User: The target is a Rieske domain-containing protein from Pseudoxanthomonas, possibly a single domain of it, and the binder is a nanobody.

Target: MALVLSTLTACADKALEPDYAREAVQPVVVQAAADGEARIRFASPPESLYYAAGVSYRARRDELQVVIDRCPIRGDCITMAKGTRLGDGRTTEVRVPLDGRRLIVIHADGVESLVP

Starting design: EVQLVESGGGLVQPGRSLTLSCAASGFTSSNYAMGWYRQAPGKQRELVAAILGGATLYADSVKGRFTISRDNAKNSIYLQMNSLRPEDTALYYCALKIGTGTISLSSTFDYWGQGTQVTVSS

Backbone model:
């Protein structure tokens, strides 16, 4: 929940800033989870100075729009849902509040719609 | 039969604005993407803007100047073109891709309209 003191921390319409190209994070898959949540899994590209930290998202009536956040290994990192690296060492998993919506992932060079 | 009808092209001075419209009909799928291509004389056709669901995609050459939008009730899309430049002169095509879950700047669309000419000249 965003703090009331910030003029743009009212959580609902934060701008999404895609960074990764679609092919850099494939495969991207989604799996339904309990209580309207979904688990998104994506490949974390090997990088020296950056990492795939999590996702930021924006809910609309019929869709949840999602961006995979690329953060520097040093400095500030803003992500709405922090990712967890899975045991294969290459896949990152993030939980999001899907609530029956379709998932739309926005990449720097493309958009993909996913269903669980 | 799928039909795409573009309108709104014309001759305008640099720095001015135009709005293109495209009405789509003749298909029954709710799972589709739409977009705008342009082709200048002697150049390859390029995708300038696309929309899938509520998410939009833009070519770098038009980001910040062009805005694609959709009216779901009318199966129509629009392209608001601001700060027009002579290099935006082209034939603009409305395009439709049916049954898609993915769109990118390199995507090939299934159907195209006849095109509407935009000319930006002093």
């Amino acid at each position: 929940m965003a703090l009331v003191l910030s003029t743009l921390t009212a959580c609902a319409d934060k701008a999404l800033e895609p960074d990764y190209a679609r092919e850099a994070v494939q495969p991207v898959v989604v799996q339904a989870a309990a209580d309207g949540e979904a688990r998104i899994r994506f490949a974390s590209p090997p990088e020296s100075l950056y990492y795939a930290a999590g996702v930021s998202y924006r809910a609309r009536r019929d869709e949840l729009q999602v961006v995979i956040d690329r953060c520097p290994i040093r400095g500030d990192c803003i992500t709405m849902a922090k990712g967890t690296r899975l045991g294969d060492g290459r896949t990152t998993e993030v939980r999001v509040p899907l609530d029956g919506r379709r998932l739309i992932v926005i990449h720097a060079d493309g958009v993909e719609s996913l269903v669980p | 039969e799928v039909q795409l009808v573009e309108s709104g092209g014309g001759l305008v001075q640099p720095g001015r604005s135009l709005t293109l419209s495209c009405a789509a009909s003749g298909f029954t799928s709710s799972n589709y993407a739409m977009g705008w291509y342009r082709q200048a004389p002697g150049k390859q056709r390029e995708l300038v803007a696309a929309i899938l669901g509520g998410a939009t995609l833009y070519a770098d050459s038009v980001k910040g100047r062009f805005t694609i939008s959709r009216d779901n009730a009318k199966n129509s899309i629009y392209l608001q073109m601001n700060s027009l430049r002579p290099e935006d002169t082209a034939l603009y095509y409305c395009a439709l891709k049916i049954g898609t879950g993915t769109i990118s700047l390199s995507s090939t669309f299934d159907y195209w309209g006849q095109g509407t000419q935009v000319t930006v000249s002093s």

How does this design sit on the target?

Reply: All structures and outcomes here are computed, and none has been checked by experiment. With the nanobody numbered sequentially, its CDR3 pairs with the target like an extra strand: binder G101, I103 and L105 make backbone-to-backbone hydrogen bonds with target S113, V111 and D109, while binder T102 rests against target R22 and E112.

In CDR2, L52 leans on target V111, A55 on target I106 and V111, and L57 on target D109 and G110. The backbone of binder G54 hydrogen-bonds to target E63 and Q65. This is the working design, against which mutations are compared until a variant improves on it.

User: What does A55Y+S104K do in the first round?

Reply: Computed binding goes down sharply. Binder A55 sat against hydrophobic side chains, while S104 only grazed target D109 and G110. Tyrosine may be too bulky for alanine's place, but the variant has no reliable pose and neither mutation is tested alone.

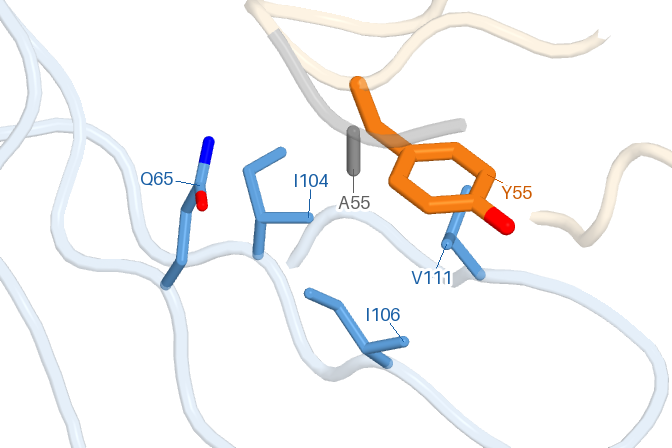
A55Y, with the old side chain gray, the new one orange, and target Q65, I104, I106 and V111 blue. In every panel, a dashed line is a polar contact in that particular model; the discussion ignores those that don't recur across predictions.

User: And L52T+G54S?

Reply: Predicted binding is greatly reduced, and the nanobody cannot be placed with confidence. Threonine is shorter and more polar than leucine, so it may cover target V111 poorly. The serine's effect beside target E63 and Q65 cannot be separated from that.

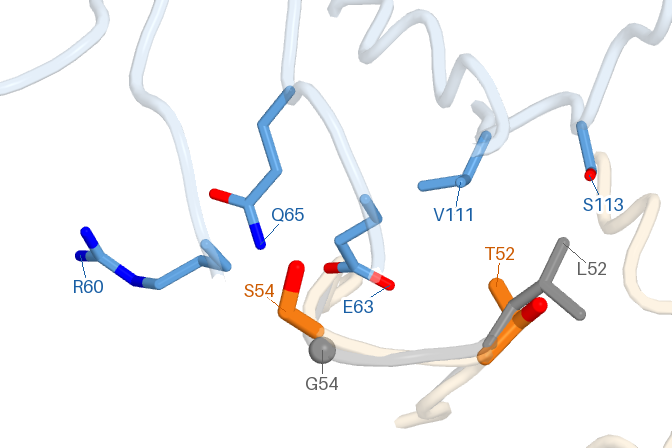
L52T+G54S laid onto the working design's pose, near target E63, Q65 and V111.

User: How about G53N+S104V?

Reply: This pair is predicted to be neutral, so the working design stays. Both original residues made only glancing contact. Now binder N53 and A55 reach target I104, and binder V104 meets target G110, but the added packing brings no evident gain.

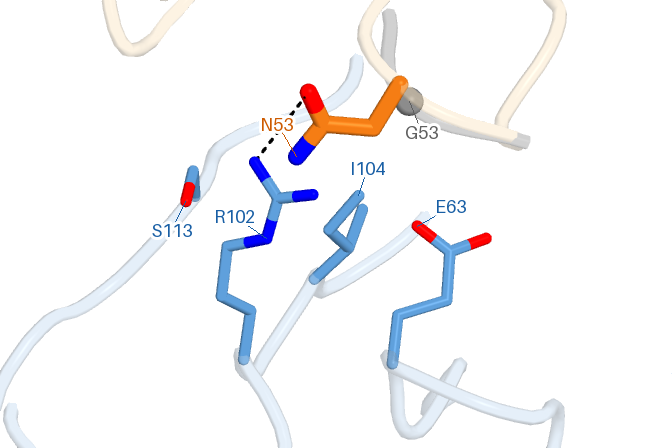
G53N beside target E63, R102, I104 and S113.

User: What happens with L57N+I103Y?

Reply: It is predicted to be strongly deleterious. Asparagine may lose leucine's packing against target D109 and G110, or tyrosine may disturb the backbone pairing with target V111. Without a trustworthy pose, both remain guesses.

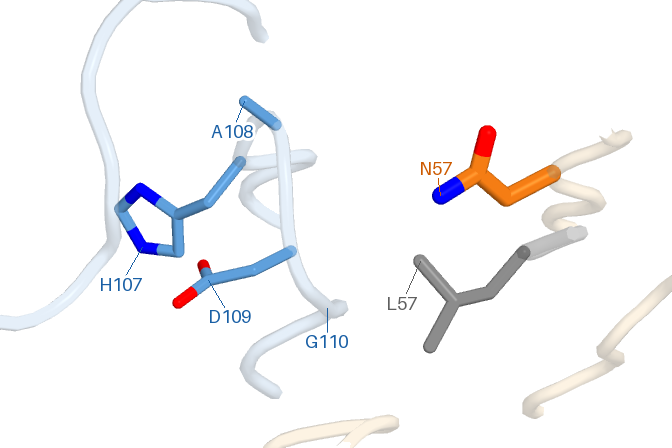
L57N near target H107, A108, D109 and G110.

User: What about L52V+L105Y?

Reply: Computed binding goes far down, leaving the new contacts uncertain. Valine is hydrophobic but may be too short to replace leucine against target V111. The tyrosine, at a position whose backbone bonded to target D109, could also contribute.

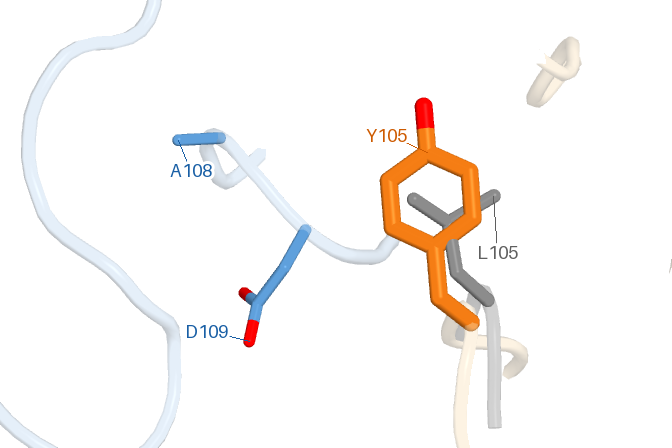
L105Y beside target A108 and D109.

User: How does G53N+G99E fare?

Reply: Predicted binding is much reduced, with no dependable pose. G53N was tolerated earlier, so suspicion falls on G99E. Binder G99 had no lasting target contact, so the contacts do not explain this; perhaps CDR3 needs glycine's flexibility there.

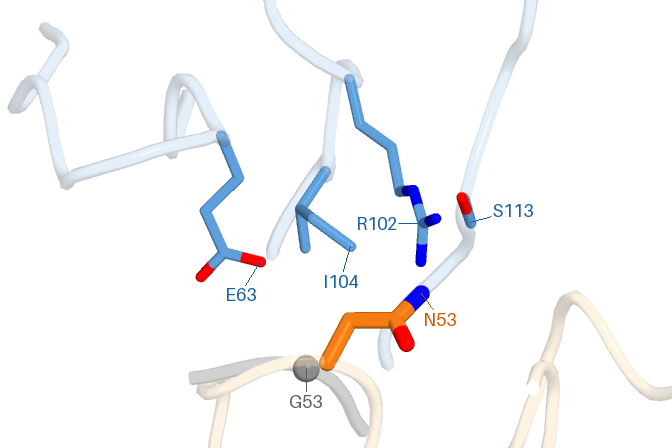
G53N with target E63, R102, I104 and S113.

User: And a round with N31D+L105R?

Reply: Predicted binding is essentially unchanged, and neither mutation is kept. In CDR1, N31 only brushed target R102, whereas D31 forms a salt bridge with it. Binder L52 also gains contact with target E112. However, binder R105 loses the backbone bond to target D109 and scarcely meets it, despite their opposite charges. Gains and losses may cancel.

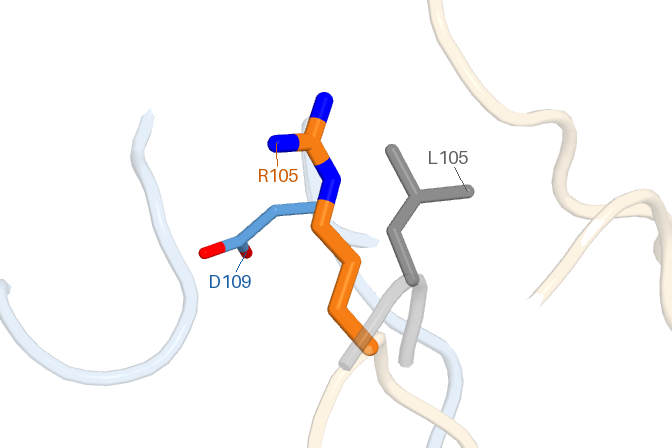
L105R next to target D109.

User: What does L52I+G54S give?

Reply: Computed binding goes down, though less than with L52T+G54S, and the pose is again uncertain. Since both variants share the serine, the comparison suggests that binder position 52, facing target V111, prefers the larger, more hydrophobic side chain.

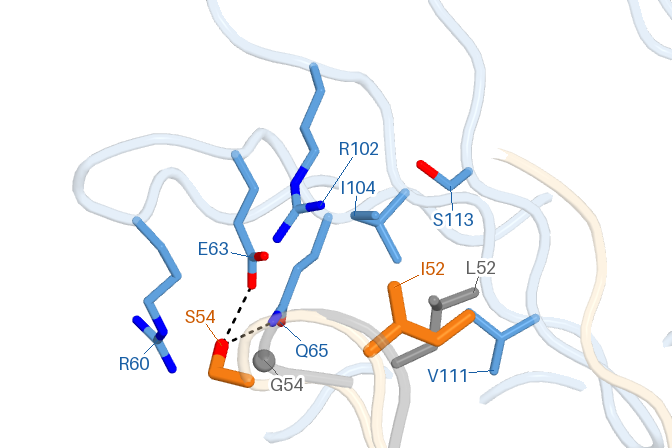
L52I+G54S among target E63, Q65, I104 and V111.

User: How about L52S+G101Y?

Reply: The pair is predicted to be highly deleterious, and no convincing pose emerges. Serine offers little to pack against target V111, while a ring in place of glycine could upset the backbone bond to target S113.

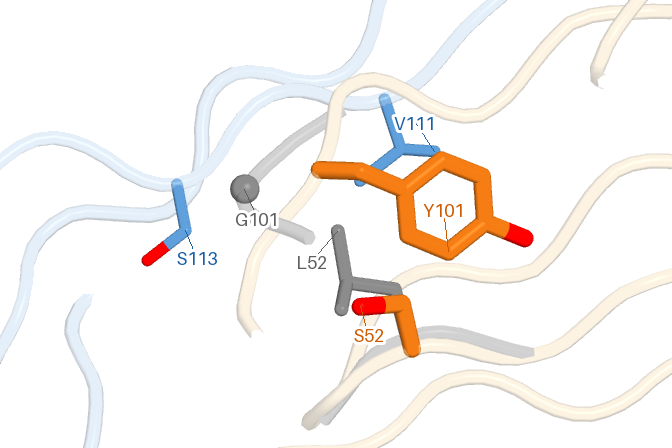
L52S+G101Y laid onto the working design's pose, beside target V111 and S113.

User: What comes of N31L+G53P?

Reply: Predicted binding is sharply reduced. Both original residues only skimmed the target around its R102, and the variant's placement is unresolved, so contacts say little. Proline may force an unsuitable bend on CDR2.

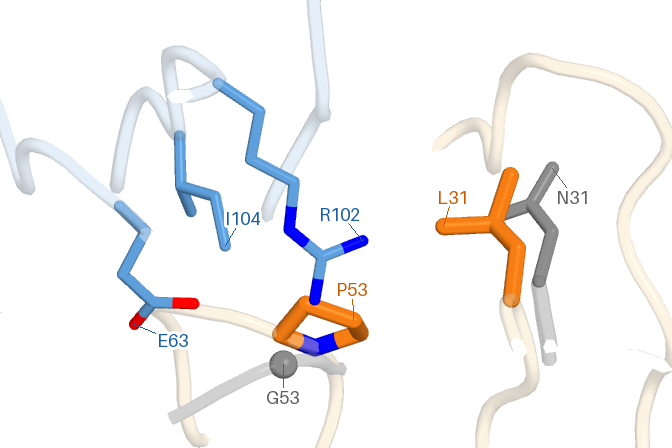
N31L+G53P laid onto the working design's pose, near target E63, R102 and I104.

User: And L52Q+T102R?

Reply: Computed binding goes down steeply, without a reliable pose. Glutamine would put a polar group against target V111. Arginine might suit target E112, but could be repelled by target R22, the threonine's other neighbour. The start remains the working design.

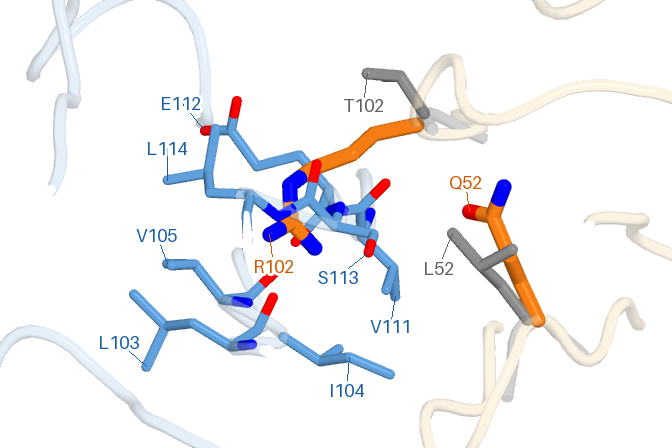
L52Q+T102R laid onto the working design's pose, near target V111, E112 and S113.

User: What does G54R+I103V do?

Reply: Predicted binding is improved, and this becomes the working design. Binder R54 keeps the backbone bond to target E63, loses the one to Q65, and lies against target R60, R61 and E63. It also forms a salt bridge with target D62, which may offset the nearby positive charge of R61. Binder V103 retains the backbone pairing with target V111. The contact changes centre on the arginine, but either mutation could be responsible.

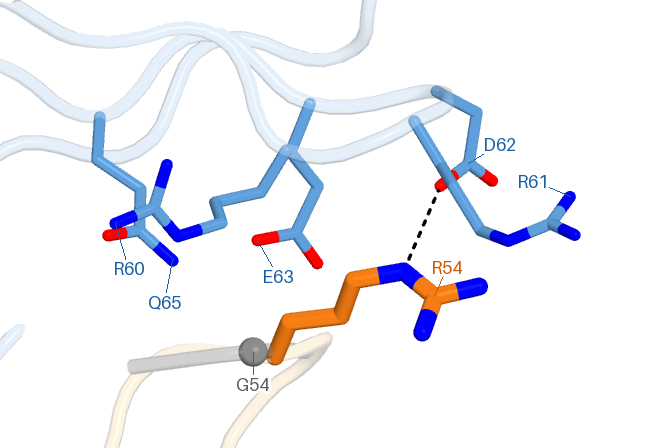
G54R among target R60, R61, D62, E63 and Q65.

User: From there, what about R54S+T102V?

Reply: Computed binding goes up, and both mutations are carried forward. Binder S54 gives up the salt bridge but keeps the backbone bond to target E63 and adds hydrogen bonds to E63 and Q65. A small hydroxyl may suit these polar residues while avoiding repulsion from target R61. Binder V102 still packs against target R22, though no longer E112. Serine's fit here suggests that the earlier G54S pairs suffered mainly from losing binder L52.

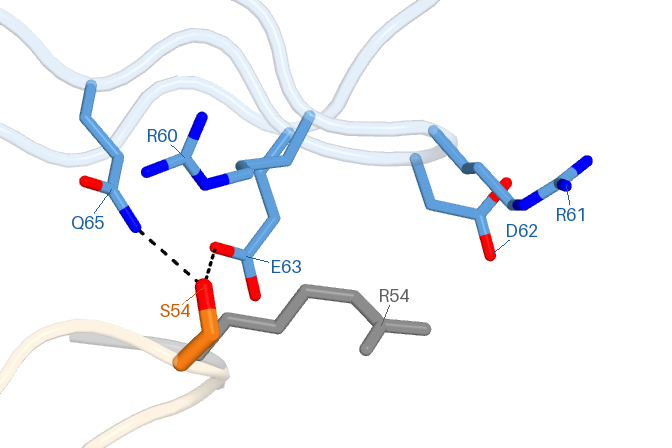
R54S among target R60, R61, D62, E63 and Q65.

User: How does G53N+V103W turn out?

Reply: It is predicted to be severely deleterious and is dropped. The new contacts are unknown, but asparagine was tolerated before at the lightly engaged binder position 53. Tryptophan is the likelier cause, perhaps crowding the backbone pairing with target V111, as tyrosine may have done.

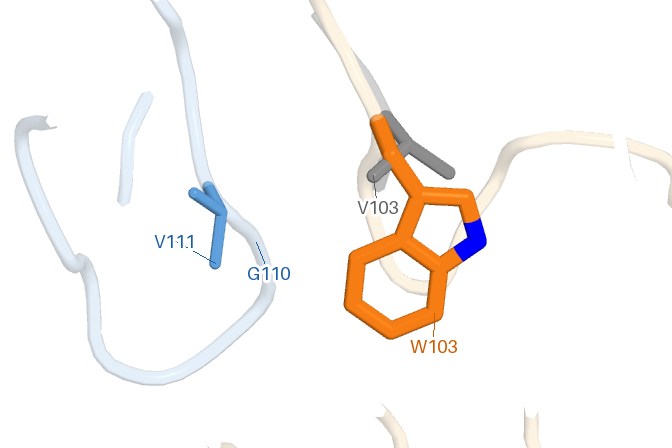
V103W beside target G110 and V111.

User: And V103I+L105G?

Reply: Predicted binding is reduced, so the working design stands. Binder I103 keeps its backbone bond to target V111 and adds packing there, and binder G101 gains a hydrogen bond to target S113. But G105 loses both leucine's packing and its backbone bond with target D109, and binder R70 comes near the like-charged target R102. Glycine may leave this end of CDR3 too loose.

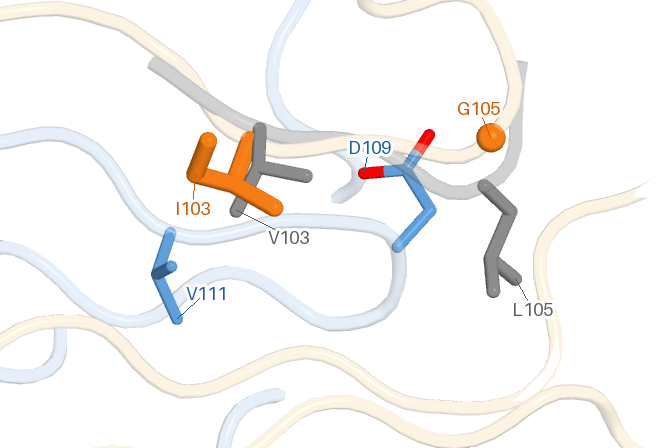
V103I+L105G with target D109 and V111.

User: What about G53Y+L105F?

Reply: This pair is predicted to be beneficial and joins the working design. Where glycine hardly reached the target, binder Y53 hydrogen-bonds to target R102 and packs against target R102, I104 and S113. Its ring and hydroxyl plausibly suit this partly hydrophobic, partly polar patch. Binder F105 preserves leucine's backbone bond and packing with target D109. Neither mutation's share is isolated.

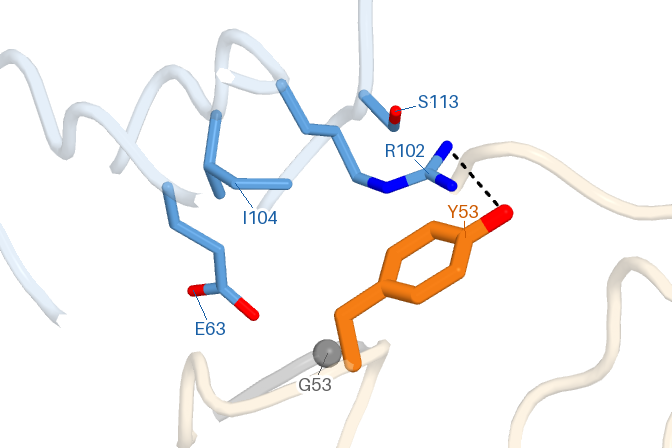
G53Y beside target E63, R102, I104 and S113.

User: Which design ranks best overall?

Reply: The one carrying G53Y+G54S+T102V+I103V+L105F. Its predicted binding is greatly improved over the start, and its interface is modelled with confidence.

Final design: EVQLVESGGGLVQPGRSLTLSCAASGFTSSNYAMGWYRQAPGKQRELVAAILYSATLYADSVKGRFTISRDNAKNSIYLQMNSLRPEDTALYYCALKIGTGVVSFSSTFDYWGQGTQVTVSS

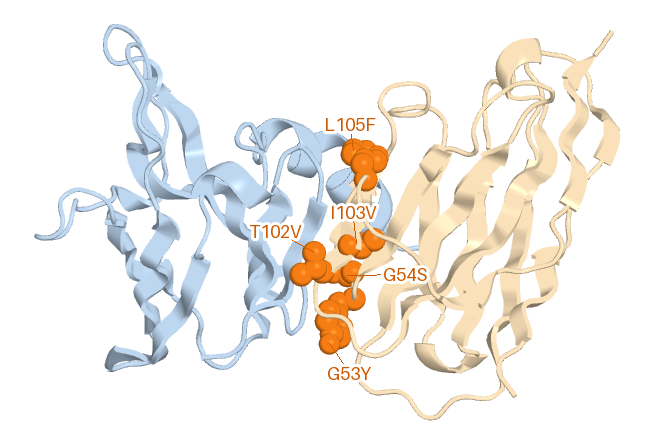
The whole final complex, with the target pale blue, the binder pale orange, and side chains that differ from the start as orange spheres.

User: What does this target want from a binder?

Reply: The predictions favor a CDR3 whose positions 101, 103 and 105 pair through the backbone with target S113, V111 and D109. That goes with glycine at 101, valine or isoleucine at 103, and leucine or phenylalanine at 105, with valine at 102 against target R22 and E112.

In CDR2, they favor hydrophobic L52 and small A55 over target V111, and L57 against target D109 and G110. Tyrosine at 53 covers target R102 and I104, and serine at 54 hydrogen-bonds to target E63 and Q65.

On the binder, they disfavor replacing L52 or L57, large rings at 55, 101 or 103, proline at 53, glutamate at 99, and glycine at 105. Because every round paired its mutations, these preferences for single positions remain inferences.